# Mutations in a minibinder against a Myroides metallopeptidase

The target is a membrane-bound metallopeptidase from Myroides, or possibly one domain of it.

Target sequence: MSTGNKKQEQGTEKVPTLLDQAETASSADVVLLEEKVAALESAVSVKDATIEELKGGLKTKEEELNSKDAKIQELEKDKEGLVNELKEEKNIVAQLDALLKSEAPKQQPGENEVLIRFTLSPAGKFKLPYNVGQEVALHEEVAAEIVEAKYAEYVK

Starting binder sequence: MSRRRARRYLRIYRENLADHEEMLRELDEAVPPEESTEAALEKRESIRANIRGARRVIRALLS

Backbone model:
Amino acid sequence: MSTGNKKQEQGTEKVPTLLDQAETASSADVVLLEEKVAALESAVSVKDATIEELKGGLKTKEEELNSKDAKIQELEKDKEGLVNELKEEKNIVAQLDALLKSEAPKQQPGENEVLIRFTLSPAGKFKLPYNVGQEVALHEEVAAEIVEAKYAEYVK
Amino acid sequence: MSRRRARRYLRIYRENLADHEEMLRELDEAVPPEESTEAALEKRESIRANIRGARRVIRALLS
Repeated sequence: MSTGNKKQEQGTEKVPTLLDQAETASSADVVLLEEKVAALESAVSVKDATIEELKGGLKTKEEELNSKDAKIQELEKDKEGLVNELKEEKNIVAQLDALLKSEAPKQQPGENEVLIRFTLSPAGKFKLPYNVGQEVALHEEVAAEIVEAKYAEYVK
Repeated sequence: MSRRRARRYLRIYRENLADHEEMLRELDEAVPPEESTEAALEKRESIRANIRGARRVIRALLS
């Protein structure tokens, strides 16, 4: 509401009075400022909603990271247990091998020979006079048959 | 050593021992010890050495 909102009509080309211009300009300026305030309030409301969405997303990611970290720790514990079991198995195999060995020299594979270690009795199926755990150099074709049957493993 | 692991190795080595004992029996049937060549005597002794080795492993697994 403009106080002193009084237009003077004078002949010829009318120029609004300074009061009319001031009232009109002041009223127009208030409307423009109110529109800016409303736009800023709307922008703040949108940004607040975005912030809350990002906070929710961040919380979800944190929970996922914590869950994955717990899973990793479980897997690392399982891996350590398996590594220790493998080490113990290798030590047992080495001790059993030592109990089998007389002072016979270690075999070196010749041309077209490979070294294998028996994991199952070769004296039965294959009629070979060797013990489980013994390392023997055999022709590569014979060794491959035994390894394919899973009665031995290659040694290097 | 776990009991499961010991039972696994016992089964494997007992089978290996039995296979060698059969191999020795077959050799004795084919070539009686009194009629053996030097090669047959060496093979027989090699099999007996393997039997002794397998028995040592089995004894250790049972201890």

All structures and binding outcomes here are computed predictions, not laboratory measurements.

## N to S at position 50

Is N to S at position 50, in the binder's second helix, tolerated without loss of predicted affinity?

Yes, and predicted affinity even improves. Like N50, S50 hydrogen bonds to the backbone of target P129 and, through its own backbone, to target N131, though it no longer packs against N131. Binder H20, S46 and R52 gain contacts with target Y130, P129 and E103 respectively, while binder N16 loses its packing against N131 and binder D19 its hydrogen bond to target G124. The smaller side chain may let the helix settle better against this target loop. The variant becomes the parent sequence, the design on which the next step builds.

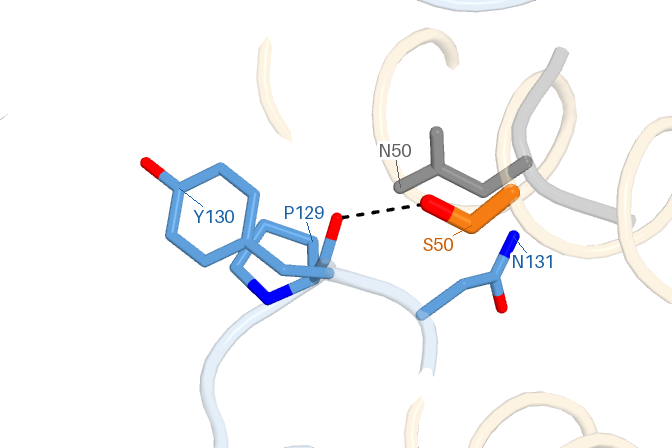
N to S at position 50, with the old side chain in gray, the new one in orange, and target P129, Y130 and N131 in blue. Throughout, dashed lines are the polar contacts of just the one model drawn; the text follows the consensus of the predictions, so the two can differ.

## V to G at position 57

Does V to G at position 57 give the target a stronger predicted partner than the parent sequence?

No, a far weaker one is predicted. V57, in the second helix, rests against target L96, L99 and L100, and with glycine the binder cannot be placed reliably. Glycine probably both uncovers this hydrophobic patch and loosens the binder's helix. V57 stays.

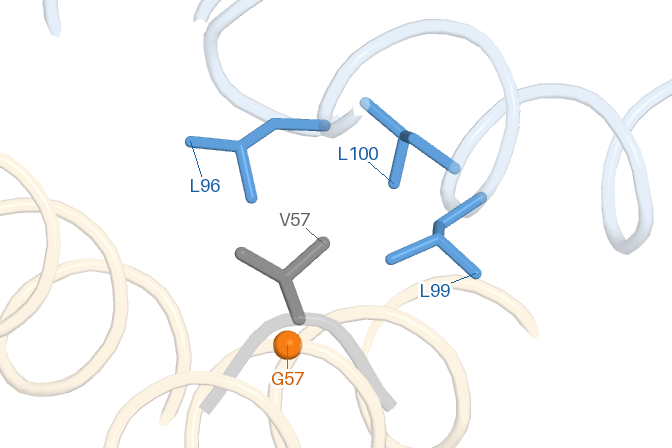
V to G at position 57, overlaid on the parent pose near target L96, L99 and L100.

## R to D at position 5

Gain, loss or no change in predicted binding from R to D at position 5?

A large predicted loss. R5, early in the first helix, forms salt bridges with target E85 and E89, whereas the variant has no dependable binding mode. A negative charge facing these glutamates plausibly turns attraction into repulsion. The mutation is dropped.

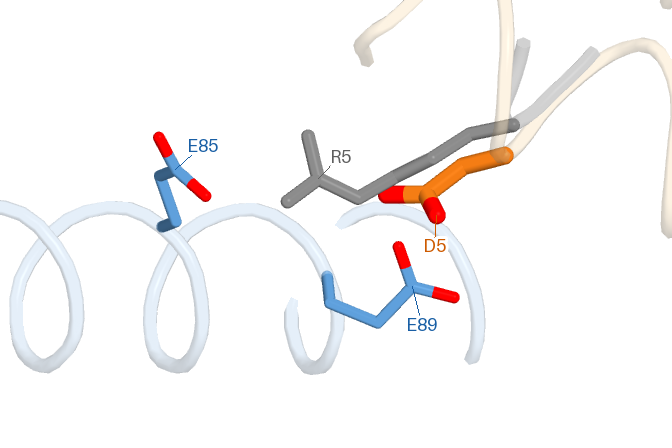
R to D at position 5, overlaid on the parent pose near target E85 and E89.

## N to D at position 16

Is N to D at position 16 tolerated without loss of modelled affinity?

Yes, and modelled affinity rises. In the middle of the first helix, D16 does what N16 does, hydrogen bonding to target S121 and N131 and packing against target S121 and V132. Elsewhere, binder R5 loses its salt bridge to target E85, and binder H20 its packing against N131. These contacts do not explain the gain, although a carboxylate may accept stronger hydrogen bonds than an amide. D16 joins S50 in the parent sequence.

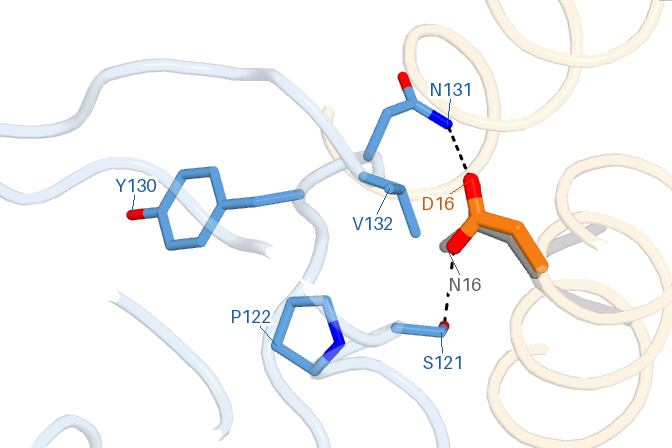
N to D at position 16, with target S121, N131 and V132.

## Y to E at position 13

Is Y to E at position 13 expected to give the target a stronger partner?

No, the expected binding is much weaker. Y13, in the first helix, lies against target V132 and hydrogen bonds to its backbone. With E13, no convincing complex emerges, perhaps because glutamate removes the aromatic ring and brings a charge beside a hydrophobic residue. The parent sequence keeps Y13.

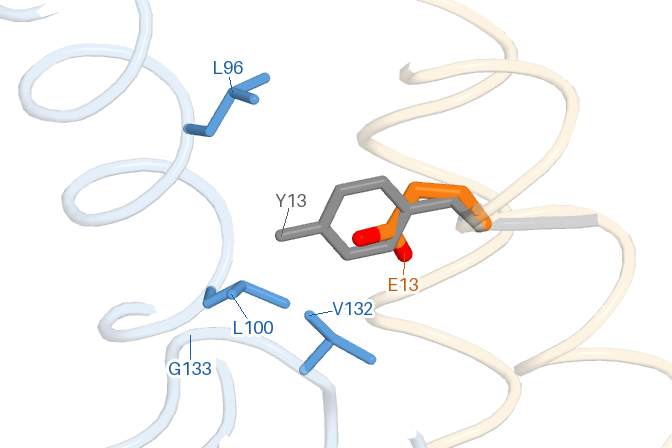
Y to E at position 13, overlaid on the parent pose near target L96, L100, V132 and G133.

## D to S at position 16

Gain, loss or no change in computed binding from D to S at position 16?

A computed loss. S16 keeps the hydrogen bond to target N131 but gives up the one to target S121, along with the packing against S121 and V132. Binder D19 also loses its hydrogen bond to S121, while binder I47 gains contact with target P129. Serine seems too short to span the target residues that aspartate links, and D16 remains.

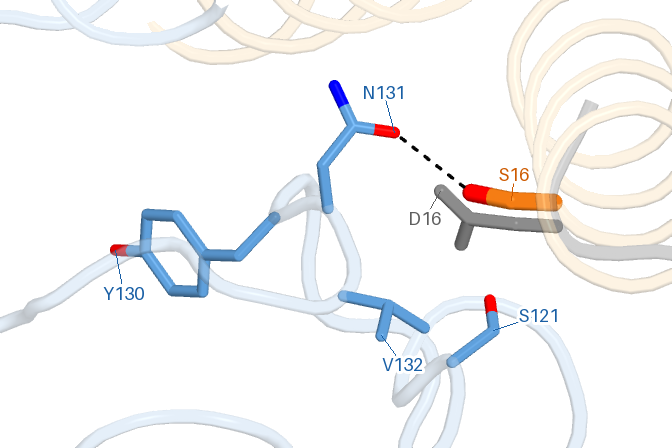
D to S at position 16, with target S121, Y130, N131 and V132.

## R to E at position 5

Can the binder take R to E at position 5 without losing predicted affinity?

No, predicted affinity falls sharply. At this step the parent's R5 pairs with target E88 and E89, and the variant's position on the target is uncertain. Glutamate is longer than aspartate but carries the same charge, so this acidic stretch of helix probably repels it too. R5 is retained.

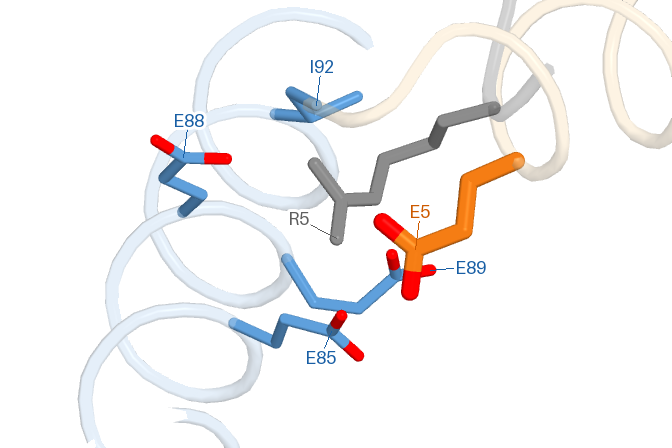
R to E at position 5, overlaid on the parent pose near target E85, E88, E89 and I92.

## G to M at position 53

Does G to M at position 53 make a stronger modelled partner than the parent sequence?

Yes, the modelled partner is stronger. G53, in the second helix, only grazes target L100, E103 and N131, whereas M53 packs against all of them and target L99 as well. Methionine appears to fill a gap between the target's helix and loop, and it also suits a helix better than glycine does.

Nearby, binder R56 trades a hydrogen bond to the backbone of target L99 for packing against E103, binder V57 loses contact with target L100, and binder L61 meets target L96. Binder R5 also regains its salt bridge to target E85. The parent sequence now carries D16, S50 and M53.

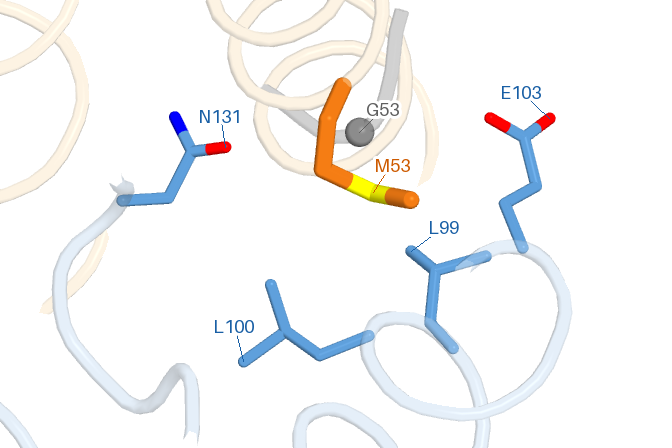
G to M at position 53, with target L99, L100, E103 and N131.

## S to M at position 50

Gain, loss or no change in expected binding from S to M at position 50?

A large expected loss. S50 sits close to the target loop, hydrogen bonded to its P129 and N131, and with M50 the binder finds no well-defined placement. Methionine has no hydroxyl to offer the loop's backbone and is probably too long for the space. S50 stays.

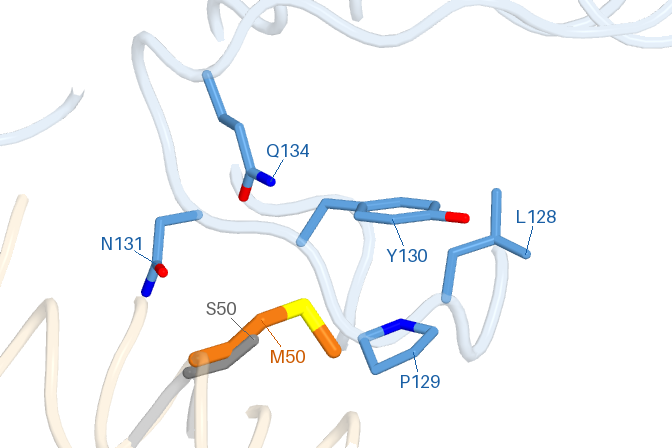
S to M at position 50, overlaid on the parent pose near target L128, P129, Y130 and N131.

## Y to I at position 13

Is Y to I at position 13 tolerated without loss of computed affinity?

No, computed affinity drops steeply. Y13 supplies both packing and a hydrogen bond at target V132, and the I13 complex cannot be modelled with confidence. Since isoleucine and glutamate both fare badly, hydrophobicity alone seems insufficient, and the site likely depends on tyrosine's reach, ring or hydroxyl. The mutation is discarded.

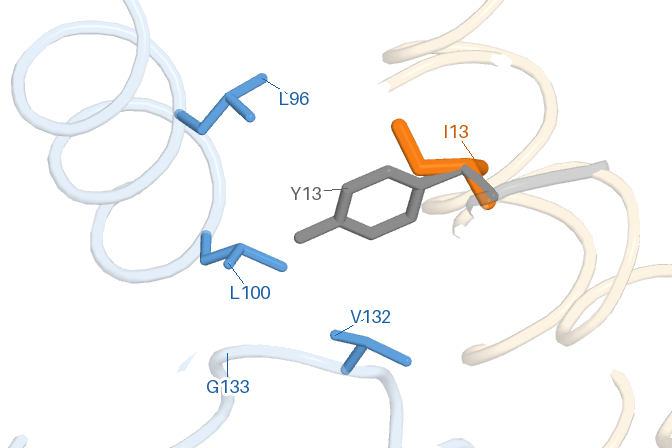
Y to I at position 13, overlaid on the parent pose near target L96, L100, V132 and G133.

## S to K at position 50

Does S to K at position 50 offer the target a stronger predicted partner?

No, the prediction is for a far weaker one. The hydrogen bonds from S50 to target P129 and N131 give way to an unresolved binding mode. Lysine can donate hydrogen bonds, but it is long like methionine. With serine also outperforming asparagine, limited room is the simplest inference. The parent sequence keeps S50.

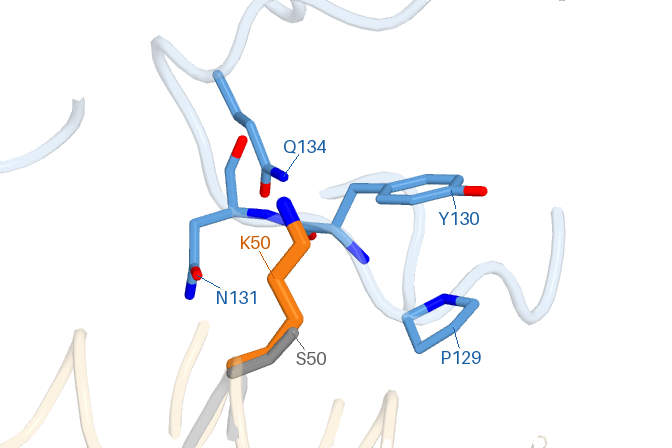
S to K at position 50, overlaid on the parent pose near target P129, Y130, N131 and Q134.

## R to Y at position 56

Gain, loss or no change in modelled binding from R to Y at position 56?

A large modelled loss. R56, in the second helix, lies along target E103 and forms a salt bridge with it, while the variant has no trustworthy fit. Tyrosine removes the positive charge, and its rigid ring may be a poor substitute for a flexible chain. R56 remains.

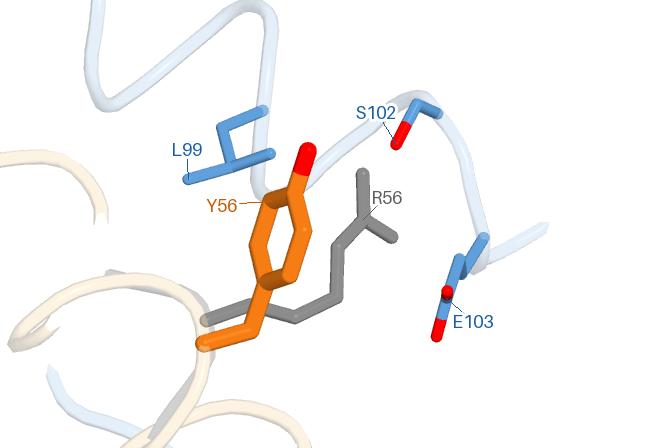
R to Y at position 56, overlaid on the parent pose near target L99, S102 and E103.

## Y to N at position 9

Is Y to N at position 9 tolerated with predicted affinity intact?

No, much of the predicted affinity is lost. Y9, in the first helix, hydrogen bonds to target E89 and packs along target E89, I92 and L96. With N9, the arrangement of the complex is in doubt. Asparagine can form hydrogen bonds but is probably too short and polar to cover these turns of the target helix. Y9 is kept.

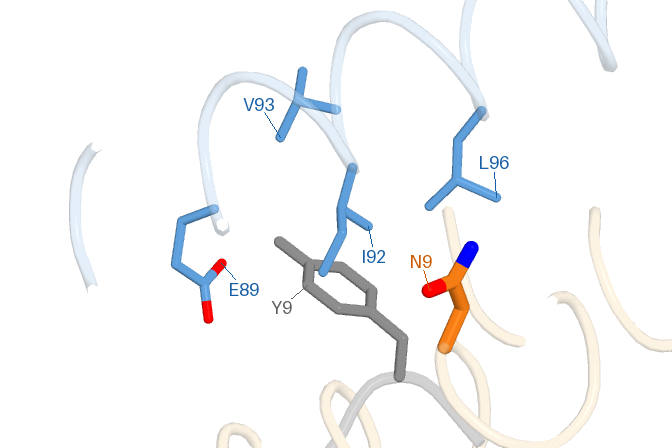
Y to N at position 9, with target E89, I92, V93 and L96.

## I to F at position 12

Does I to F at position 12 yield a stronger computed partner than the parent sequence?

No, the computed partner is far weaker. I12, in the first helix, touches target V132, but F12 makes no consistent contact with the target. Binder R5 also loses its salt bridge to target E85, and binder R56 its packing against target E103. The larger ring may not fit where isoleucine does, shifting the binder. I12 stays.

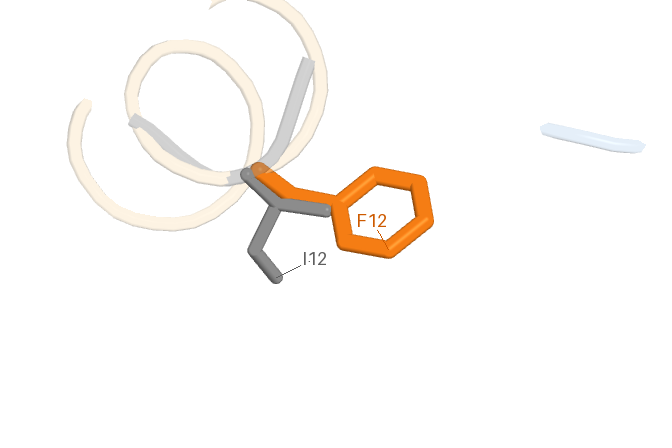
I to F at position 12, with the old binder overlaid on the new pose and no target residue near enough to draw.

## M to L at position 23

Gain, loss or no change in predicted binding from M to L at position 23?

A large predicted loss. M23, late in the first helix, nestles among target A123, K127, L128 and P129, and the leucine variant cannot be positioned with any certainty. Although the mutation looks conservative, leucine is shorter and branched, so it may not reach along this loop. The parent sequence is unchanged.

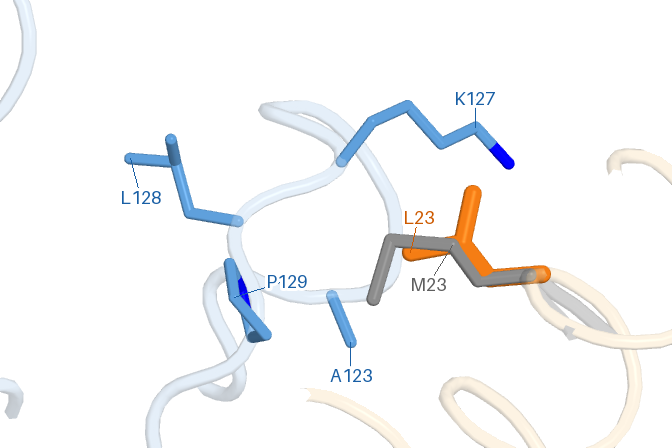
M to L at position 23, overlaid on the parent pose near target A123, K127, L128 and P129.

## R to Q at position 5

Can the binder take R to Q at position 5 without losing expected affinity?

No, expected affinity falls a long way. R5 now forms a salt bridge with target E85 and leans on target I92, whereas Q5 leaves the binder without a reliable orientation. Glutamine is neutral, so this step suggests that avoiding repulsion is not enough and that arginine's positive charge, perhaps with its length, matters. R5 is retained.

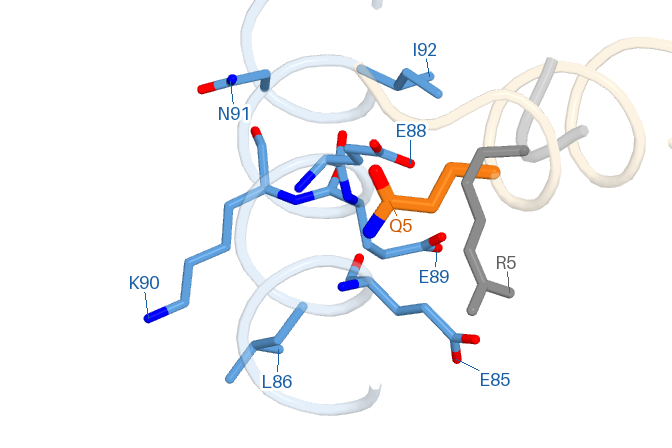
R to Q at position 5, overlaid on the parent pose near target E85, E88, E89 and I92.

## R to A at position 56

Is R to A at position 56 predicted to give the target a stronger partner?

No, a much weaker one is predicted. Alanine cannot reproduce the salt bridge and packing of R56 with target E103, and no clear binding mode remains. As both a small and a bulky replacement fare badly, losing the charge pair is a likelier cause than crowding. R56 stays.

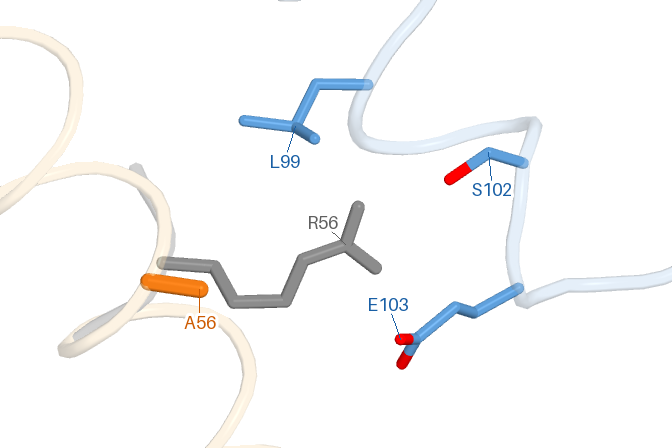
R to A at position 56, overlaid on the parent pose near target L99, S102 and E103.

## M to Y at position 23

Gain, loss or no change in computed binding from M to Y at position 23?

Essentially no computed change. Y23 keeps methionine's packing against target A123, K127 and L128, loses target P129, and adds a hydrogen bond to the backbone of K127. Binder D19 now packs against target S121 instead of hydrogen bonding to it, and binder R56 gains a hydrogen bond to target S102. Tyrosine may have the reach that leucine lacks, with these exchanges roughly cancelling. The parent sequence keeps M23.

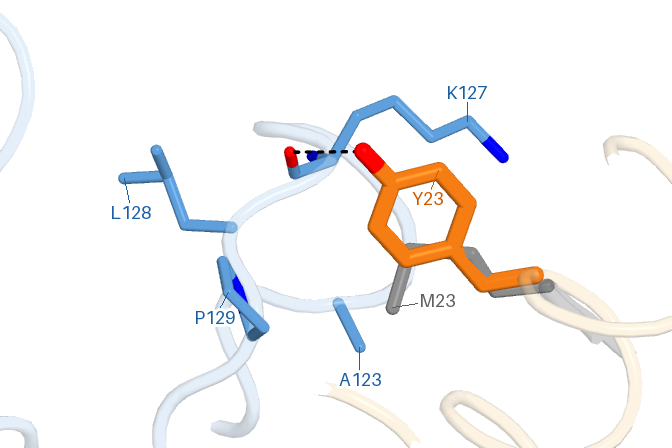
M to Y at position 23, with target A123, K127, L128 and P129.

## The resulting design

The best design combines N to D at position 16, N to S at position 50 and G to M at position 53. It is predicted to bind far better than the starting binder, and its interface is modelled with confidence.

Final sequence: MSRRRARRYLRIYREDLADHEEMLRELDEAVPPEESTEAALEKRESIRASIRMARRVIRALLS

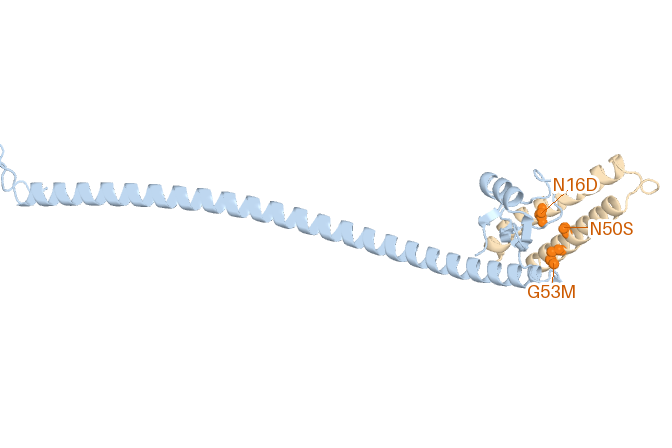
The whole final complex, with the target in pale blue, the binder in pale orange and the side chains that differ from the start as orange spheres.

## What this target wants from a binder

Along the target's helical surface, the predictions favor positive charges flanking hydrophobic packing. Binder R5 and R56 pair with target glutamates at either end. Between them, a tyrosine at position 9, a long nonpolar side chain such as methionine at 53 and a valine at 57 cover target I92, L96, L99 and L100.

Against the target loop from S121 to V132, they favor a close fit and hydrogen bonds. On the binder, that means isoleucine at 12, tyrosine at 13, aspartate at 16, a small polar serine at 50, and a far-reaching methionine or tyrosine at 23.

The predictions argue against removing the positive charge at binder positions 5 or 56, replacing the tyrosines at 9 and 13 with smaller residues, and putting long side chains at 50. They also disfavor phenylalanine at 12, serine at 16, leucine at 23 and glycine at 57. Added bulk appears to help where there is a gap to fill, as at position 53.